# Fitting a nanobody to an anti-sigma factor antagonist

On the surface of a bacterial anti-sigma factor antagonist, a leucine sits in a loop between a proline and a phenylalanine, with both its greasy side chain and its polar backbone within a binder's reach. Our binder is a 121-residue nanobody that lies across this loop.

Target sequence: MSFTLDRAEDVLTVAVDGQLIVTNRQEFKQAILDAADQGVRIVIVDFTHTGYIDSSGLGALVSLSRRLRDVNGDLRLVGLNDDLRTLFELTRLDALFPLFASRADALASR

Starting nanobody: QVQLQESGGGLVQPGSSLRLSCAASGFPFDIQFMAWVRQAPGKGPEWVSSIRGDGGRTWYATSVKGRFSISRDNPSKTLYLQMNSLRPEDSAVYYCARNAWYLSPDGRKYRGQGTQVTVSS

Computed backbone of the complex, before any changes:
């Protein structure tokens, strides 16, 4: 399993180890949706150890962001490496997500 | 070509207010997450506040929440930071930035040249 989940109150932190791709994005998405059904409103996705995200992974992030917005929550991204930041800029996904350097910065915005 | 130009800084006393402005050009400003980031001498950059492209959601660092207010005017491509109840620890160069600028070794692509804010008694 390439995800580590940690919940505190209404905040879920999801660390992605390795990659977020077509073969694992549904499991990733479902884990977050299940937490949102249990009252999570702030989801921090930590990409510090993530080397690759394919189009299916990006689609999952967009879908989750919309779902969380519907319940007055949000999806916050931390730890994108240079290649992934470039991918987000080229696809304009940096327009959809607040990006932070660290979990501490992302949590400070509560 | 992307251009960001900050202005509005100055030397003020504690408790004062300042309003920073950032003129933007060369990118689709109205869909871009924008941020204010500050850097004090001898310290790394510190994220201050962010705002979504439509202005409908804002975020603040704990150290400035309740005192600072970020806003934008998309028709004029201008980002603002209203800073109230200024403290000496707010002294820094303030940069207007496209999202996540301080994560890149070449941070100058994502920010302006900055405007100095000095709060001293």
């Amino acid at each position: 399993m390439s995800f580590t989940l940690d919940r505190a109150e209404d905040v879920l932190t999801v660390a992605v180890d390795g990659q977020l791709i077509v073969t694992n994005r549904q499991e990733f998405k479902q884990a977050i949706l299940d937490a949102a059904d249990q009252g999570v409103r702030i989801v921090i996705v930590d990409f510090t150890h993530t080397g690759y995200i394919d189009s299916s992974g990006l689609g999952a992030l967009v879908s989750l962001s919309r779902r969380l917005r519907d319940v007055n929550g949000d999806l916050r991204l931390v730890g994108l490496n240079d290649d992934l930041r470039t991918l987000f800029e080229l696809t304009r996904l940096d327009a959809l997500f607040p990006l932070f350097a660290s979990r501490a910065d992302a949590l400070a915005s509560r | 070509q992307v251009q960001l130009q900050e202005s509005g800084g100055g030397l003020v006393q504690p408790g004062s207010s300042l309003r920073l402005s950032c003129a933007a050009s060369g990118f689709p400003f109205d869909i871009q997450f924008m941020a204010w980031v500050r850097q004090a001498p001898g310290k790394g950059p510190e994220w201050v506040s962010s705002i979504r492209g439509d202005g409908g959601r804002t975020w603040y660092a704990t150290s400035v929440k309740g005192r600072f207010s970020i806003s934008r005017d998309n028709p004029s491509k201008t980002l603002y930071l209203q800073m109230n109840s200024l403290r000496p620890e707010d002294s820094a160069v303030y940069y207007c930035a496209r999202n996540a600028w301080y994560l890149s070794p070449d941070g100058r692509k994502y920010r302006g040249q900055g405007t100095q804010v000095t709060v001293s008694s």

Every structure and binding outcome here is a computed prediction, and none comes from an experiment. Each round applies one or more swaps to the incumbent, the best design so far. Numbering is sequential along each chain, and residues belong to the nanobody unless marked as the target's.

## The central loop and its flanks

Round 1 tries F33Y+R57K+N99F. In CDR1, Phe33 rests on target residues Ala95 through Pro98, and in CDR2, Arg57 pairs with target Asp74. CDR3's Asn99 hydrogen-bonds to the target backbone at Asp94, Phe97 and Leu99.

The new sequence is predicted to bind more loosely, so the starting design stays. No reliable pose emerges. Losing the asparagine's amide may matter, but the swaps cannot be separated.

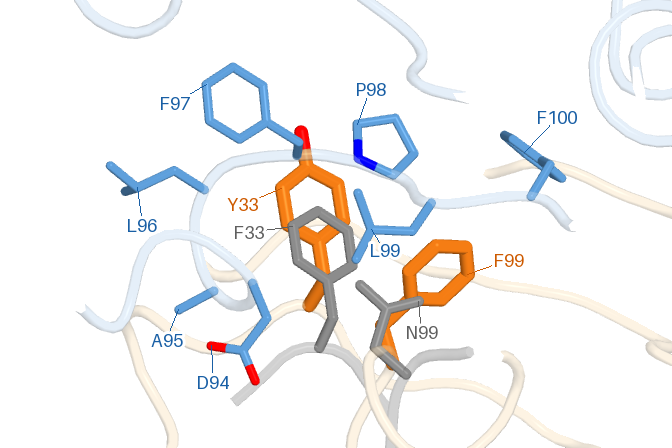
F33Y and N99F beside target Asp94 through Phe100, with old side chains gray, new ones orange and target residues blue. Dashes in these pictures mark polar contacts in a single prediction; only those that persist from model to model count as bonds in the text.

Round 2 makes A100N, replacing a CDR3 alanine that leans on target Leu99. This binder is predicted to outbind the incumbent by a wide margin and takes its place. The backbone of Asn100 bonds to target Arg85, and Phe33 gains a backbone bond with target Ala95. Since both involve main-chain atoms, asparagine may help by reseating the loops.

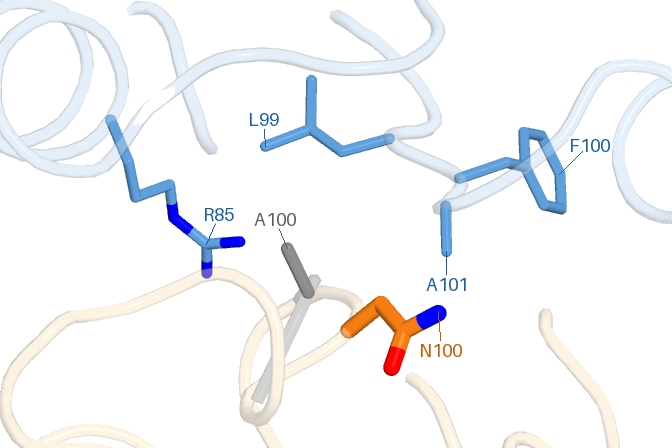
A100N near target Arg85, Leu99 and Phe100.

Round 3 brings P105N to a CDR3 proline lying against target Asp82. Swap it in and the nanobody ends up a weaker predicted binder. Asn105 does hydrogen-bond to that aspartate, but perhaps this cannot repay the loss of proline's packing.

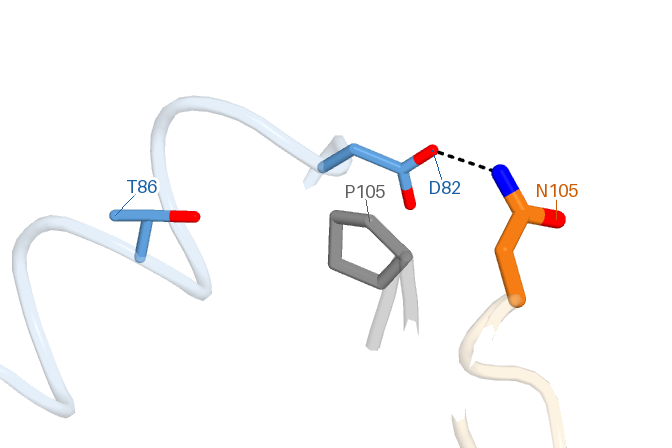
P105N near target Asp82 and Thr86.

Round 4 tests L103S, where CDR3's leucine touches target Arg85 and Leu99 through Ala101. The computed call is favorable, and the swap is kept. Ser103 hydrogen-bonds to target Asp82, Arg98 gains a salt bridge to target Glu89, and Tyr102 bonds to the backbone of target Leu80. A small polar residue may let its neighbors settle closer.

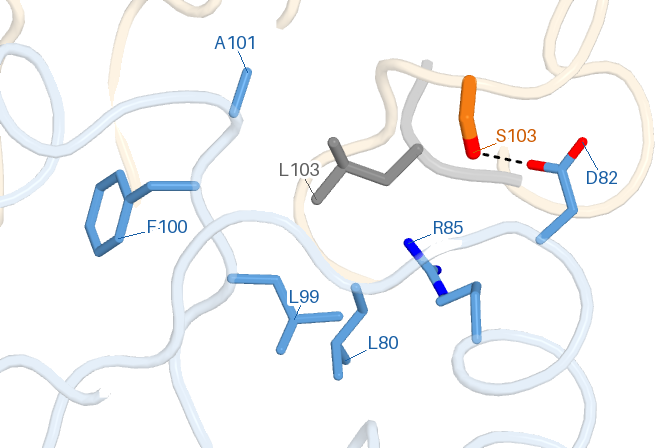
L103S among target Leu80, Asp82, Arg85 and Leu99.

Round 5, F33G, removes the ring covering target Leu96, Phe97 and Pro98. In silico, this should lower affinity sharply. The nanobody can no longer be placed with confidence, plausibly because glycine offers nothing to this hydrophobic patch.

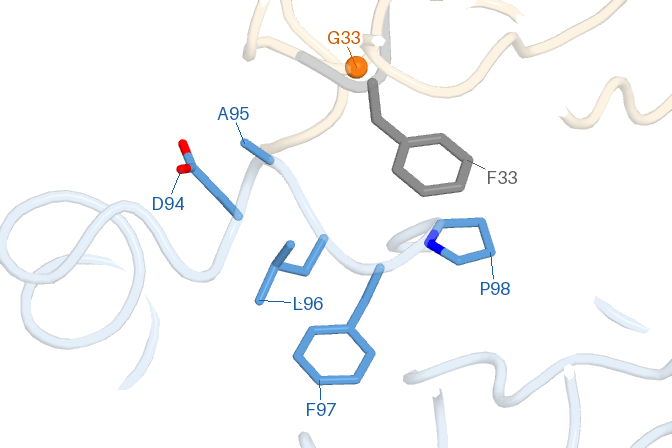
F33G facing target Asp94 through Pro98.

## CDR3 and the target's Asp82 and Arg85

Round 6 combines T58V+W101I+Y110G. CDR2's Thr58 grazes target Ser109, while in CDR3, Trp101 brushes target Arg85 and Tyr110 lies against it. The sequence is predicted to bind far more loosely.

Val58 gains a backbone bond to target Ser109, but neither new CDR3 residue holds a contact, and Arg98 loses its links to target Arg85 and Glu89. The aromatics may have been bracing the loop.

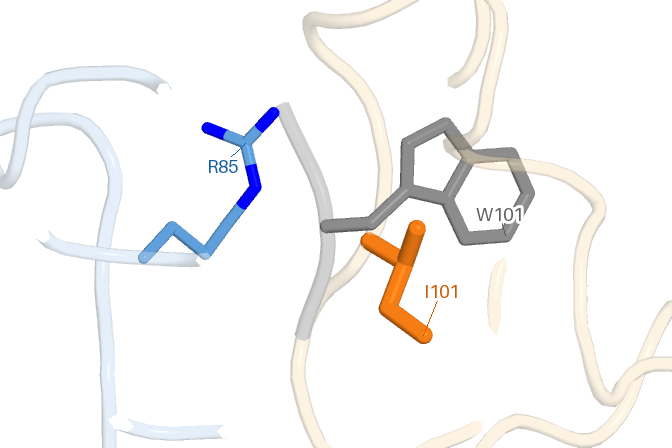
W101I beside target Arg85.

Round 7 makes S104T at a CDR3 serine that only skims target Asp82. This binder is expected to outbind the incumbent and replaces it. Threonine's own contact is just as faint, but Tyr102 adds bonds to the target backbone at Gly79 and Phe100. The branched side chain may help indirectly, by steadying the loop.

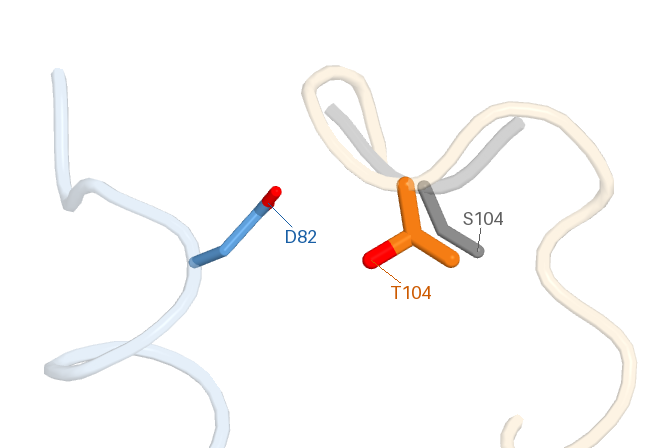
S104T beside target Asp82.

Round 8 tries R57H+N99P+S103D. Arg57 pairs with target Asp74, Asn99 holds the backbone of the target's central loop, and Ser103 bonds to target Asp82. With these swaps, the nanobody ends up a much weaker predicted binder.

The pose shifts. Asp103 forms a salt bridge with target Arg85, but His57 and Pro99 make only glancing contact. Proline cannot donate hydrogen bonds, which is probably part of the cost.

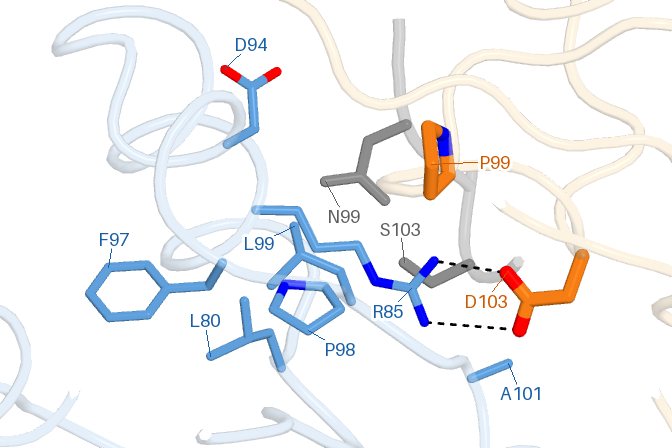
N99P and S103D near target Arg85, Asp94, Phe97 and Leu99.

## The target's exposed backbone and charged rim

Round 9 tests N99W alone, replacing the amide bonded to target Asp94, Phe97 and Leu99. The predicted effect on binding is strongly unfavorable. No dependable pose is found, suggesting that an indole cannot reproduce asparagine's close polar fit.

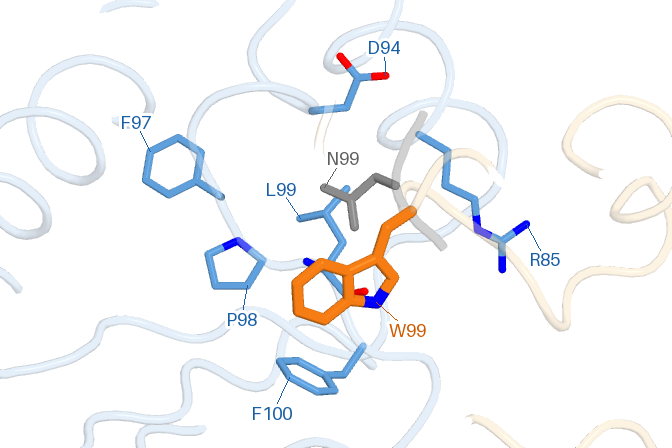
N99W among target Asp94, Phe97, Pro98 and Leu99.

Round 10 makes Y102W in CDR3, where tyrosine bonds to the target backbone at Gly79, Leu80 and Phe100. By computation, affinity should fall steeply. Trp102 finds no lasting contact, and CDR1 loses hydrogen bonds to target Asp94 and Ala95. In this version of the loop, the larger ring apparently fails to settle.

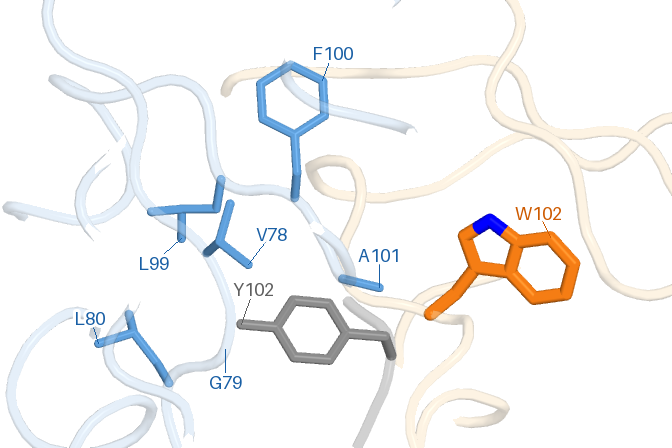
Y102W near target Gly79, Leu80, Phe100 and Ala101.

Round 11 combines D54W+R57E+R98Y. All the old residues form salt bridges: CDR2's Asp54 with target Arg69, Arg57 with target Asp74, and CDR3's Arg98 with target Glu89 and Asp94. The sequence is modelled as binding far more loosely.

Trp54 has no stable partner, Glu57 pairs with target Arg110, and Tyr98 bonds to target Arg92. These new links seem a poor trade for the original charge pairing.

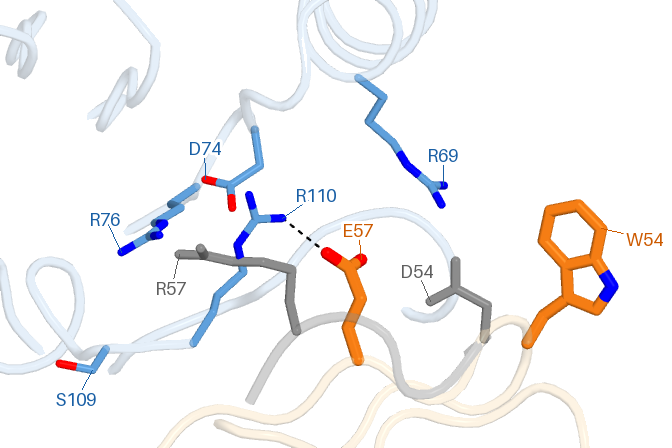
R57E and D54W with target Arg69, Asp74, Arg76 and Arg110.

Round 12, Y102F, takes the hydroxyl off the tyrosine bonded to target Gly79, Leu80 and Phe100. This binder is predicted to underperform the incumbent badly. Phe102 touches only target Ala101. The likely problem is giving up hydrogen bonds with no extra packing in return.

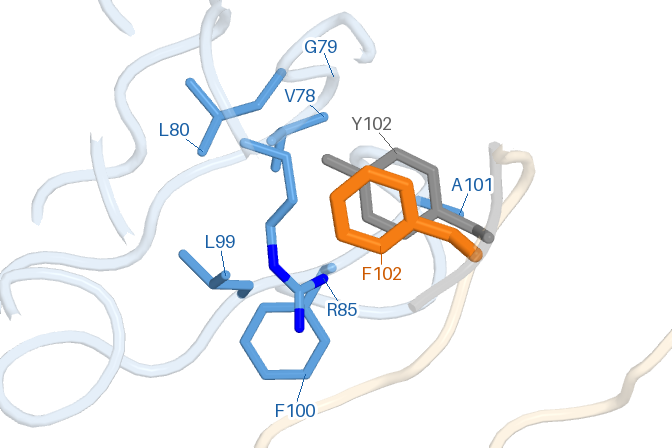
Y102F beside target Gly79, Leu80, Phe100 and Ala101.

Round 13 tries Y102W+P105E+R108K, all in CDR3. Tyr102 has those same backbone bonds, while Pro105 and Arg108 have no regular contact with the target. The result is a stronger predicted binder and the new incumbent.

Trp102 now spreads over target Gly79, Leu80 and Leu99 through Ala101, although Asp106 comes near the like-charged target Asp82. Glu105 and Lys108 have no steady partners. Because Y102W fared poorly alone, one or both companion swaps probably help the loop seat the indole, but the contacts do not show how.

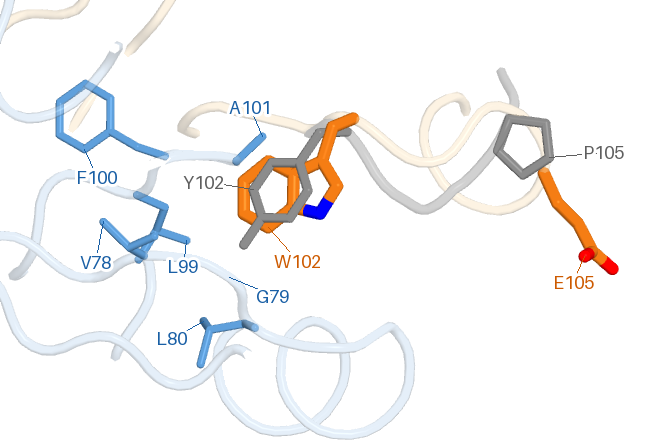
Y102W and P105E with target Gly79, Leu80 and Leu99 through Ala101.

## The start of CDR3

Round 14 makes N99Y at the asparagine that bonds to the target's central backbone and rests on target Leu99. The computed verdict is strongly unfavorable. The complex has no convincing arrangement, perhaps because tyrosine's polar tip sits too far out to substitute for the amide.

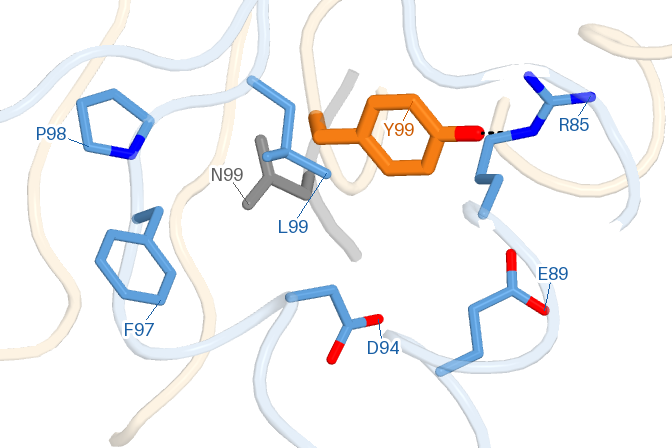
N99Y among target Arg85, Asp94, Phe97 and Leu99.

Round 15 tests R98W, replacing the arginine that bridges target Glu89 and Asp94. In silico, this should cut affinity heavily. The binding pose becomes uncertain, as might be expected when a neutral ring replaces a positive charge between acids.

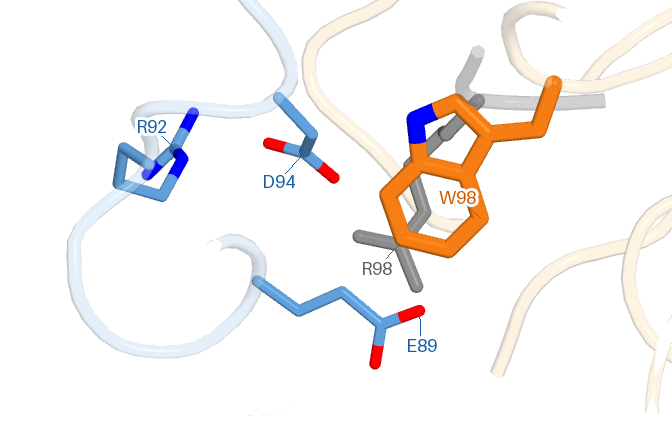
R98W near target Glu89, Arg92 and Asp94.

Round 16 combines Q32F+R57S+N99R. CDR1's Gln32 hydrogen-bonds to target Arg92 and Asp94, Arg57 engages target Asn72 and Asp74, and Asn99 holds the target's central backbone. The sequence is predicted to bind much more loosely. No trustworthy pose remains, and with so many polar contacts at stake, no single swap can take the blame.

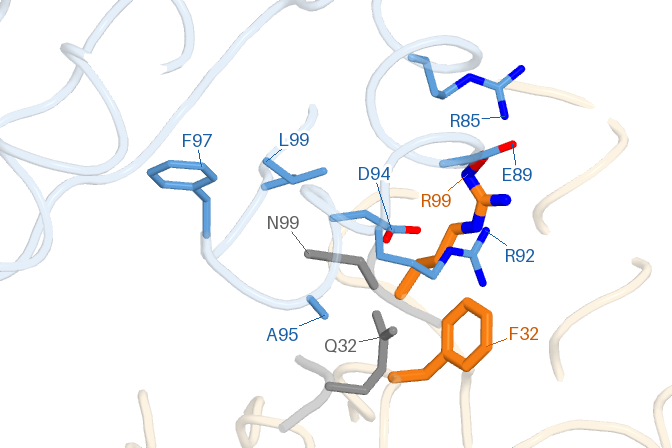
N99R and Q32F around target Arg92, Asp94, Ala95 and Phe97.

Round 17, N99I, puts a similarly sized hydrocarbon in place of the amide bonded to target Asp94, Phe97 and Leu99. This binder is expected to fall far short of the incumbent. It has no well-defined pose, which suggests that hydrogen bonding matters here as well as size.

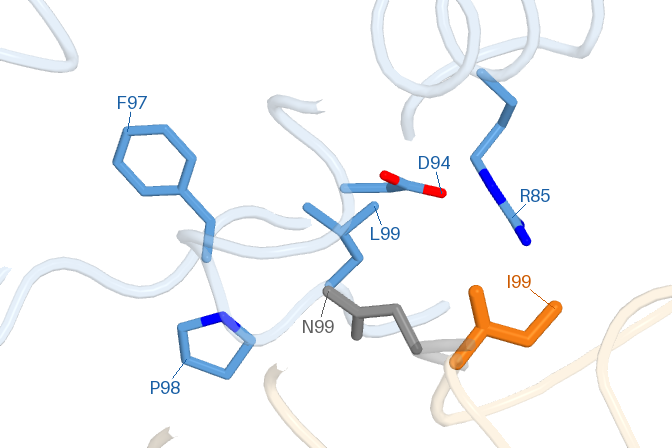
N99I beside target Asp94, Phe97, Pro98 and Leu99.

Round 18 makes N100M. Asn100 bonds through its own backbone to target Arg85, and also bonds to the backbone of target Leu99. Swap in methionine and predicted binding ends up much weaker. No clear placement emerges, and the longer, nonpolar chain may fit poorly where alanine and asparagine are both accommodated.

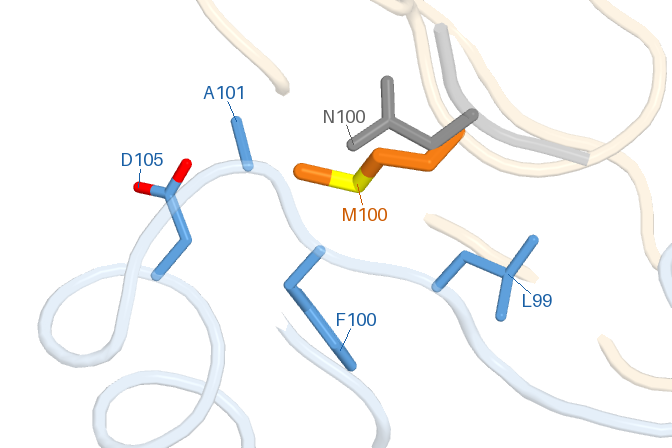
N100M near target Leu99, Phe100, Ala101 and Asp105.

Round 19 tries R98N, where arginine pairs with target Glu89 and Asp94 and its backbone bonds to target Arg85. The computed call is strongly unfavorable. Asn98 holds no persistent contact, and both CDR1 and CDR2 lose links to the target. A short, neutral side chain probably lacks the reach and charge these acids favor.

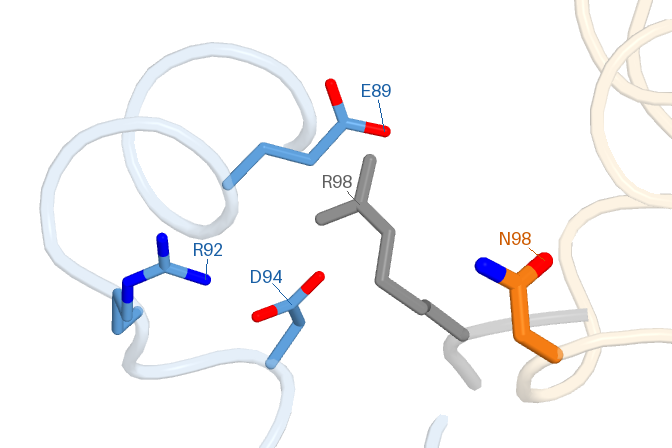
R98N facing target Glu89, Arg92 and Asp94.

## The whole interface

The best design is the one from round 13, carrying A100N+Y102W+L103S+S104T+P105E+R108K. It is predicted to bind far better than the starting nanobody, and its interface is modelled with confidence.

Final nanobody: QVQLQESGGGLVQPGSSLRLSCAASGFPFDIQFMAWVRQAPGKGPEWVSSIRGDGGRTWYATSVKGRFSISRDNPSKTLYLQMNSLRPEDSAVYYCARNNWWSTEDGKKYRGQGTQVTVSS

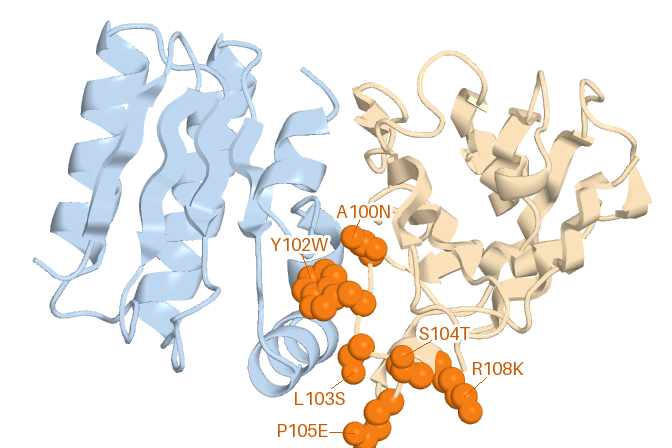
The final complex, with the target pale blue, the binder pale orange and side chains that differ from the start as orange spheres.

The predictions favor a binder that matches the target's central loop with both packing and hydrogen bonds. Phe33 supplies a ring for the hydrophobic patch, Arg98 a long positive side chain for target Glu89 and Asp94, and Asn99 and Asn100 compact amides for the exposed backbone. Asp54 and Arg57 add complementary charges at the rim, though neither is tested alone.

Further along CDR3, the predictions prefer a small polar serine at 103 and threonine at 104. Position 102 calls for an aromatic that either hydrogen-bonds, like tyrosine, or packs broadly, as tryptophan does when accompanied by Glu105 and Lys108. They argue against removing the ring at 33, neutralizing 98, putting bulky or greasy residues at 99 or 100, and dropping the hydroxyl at 102 with nothing to compensate.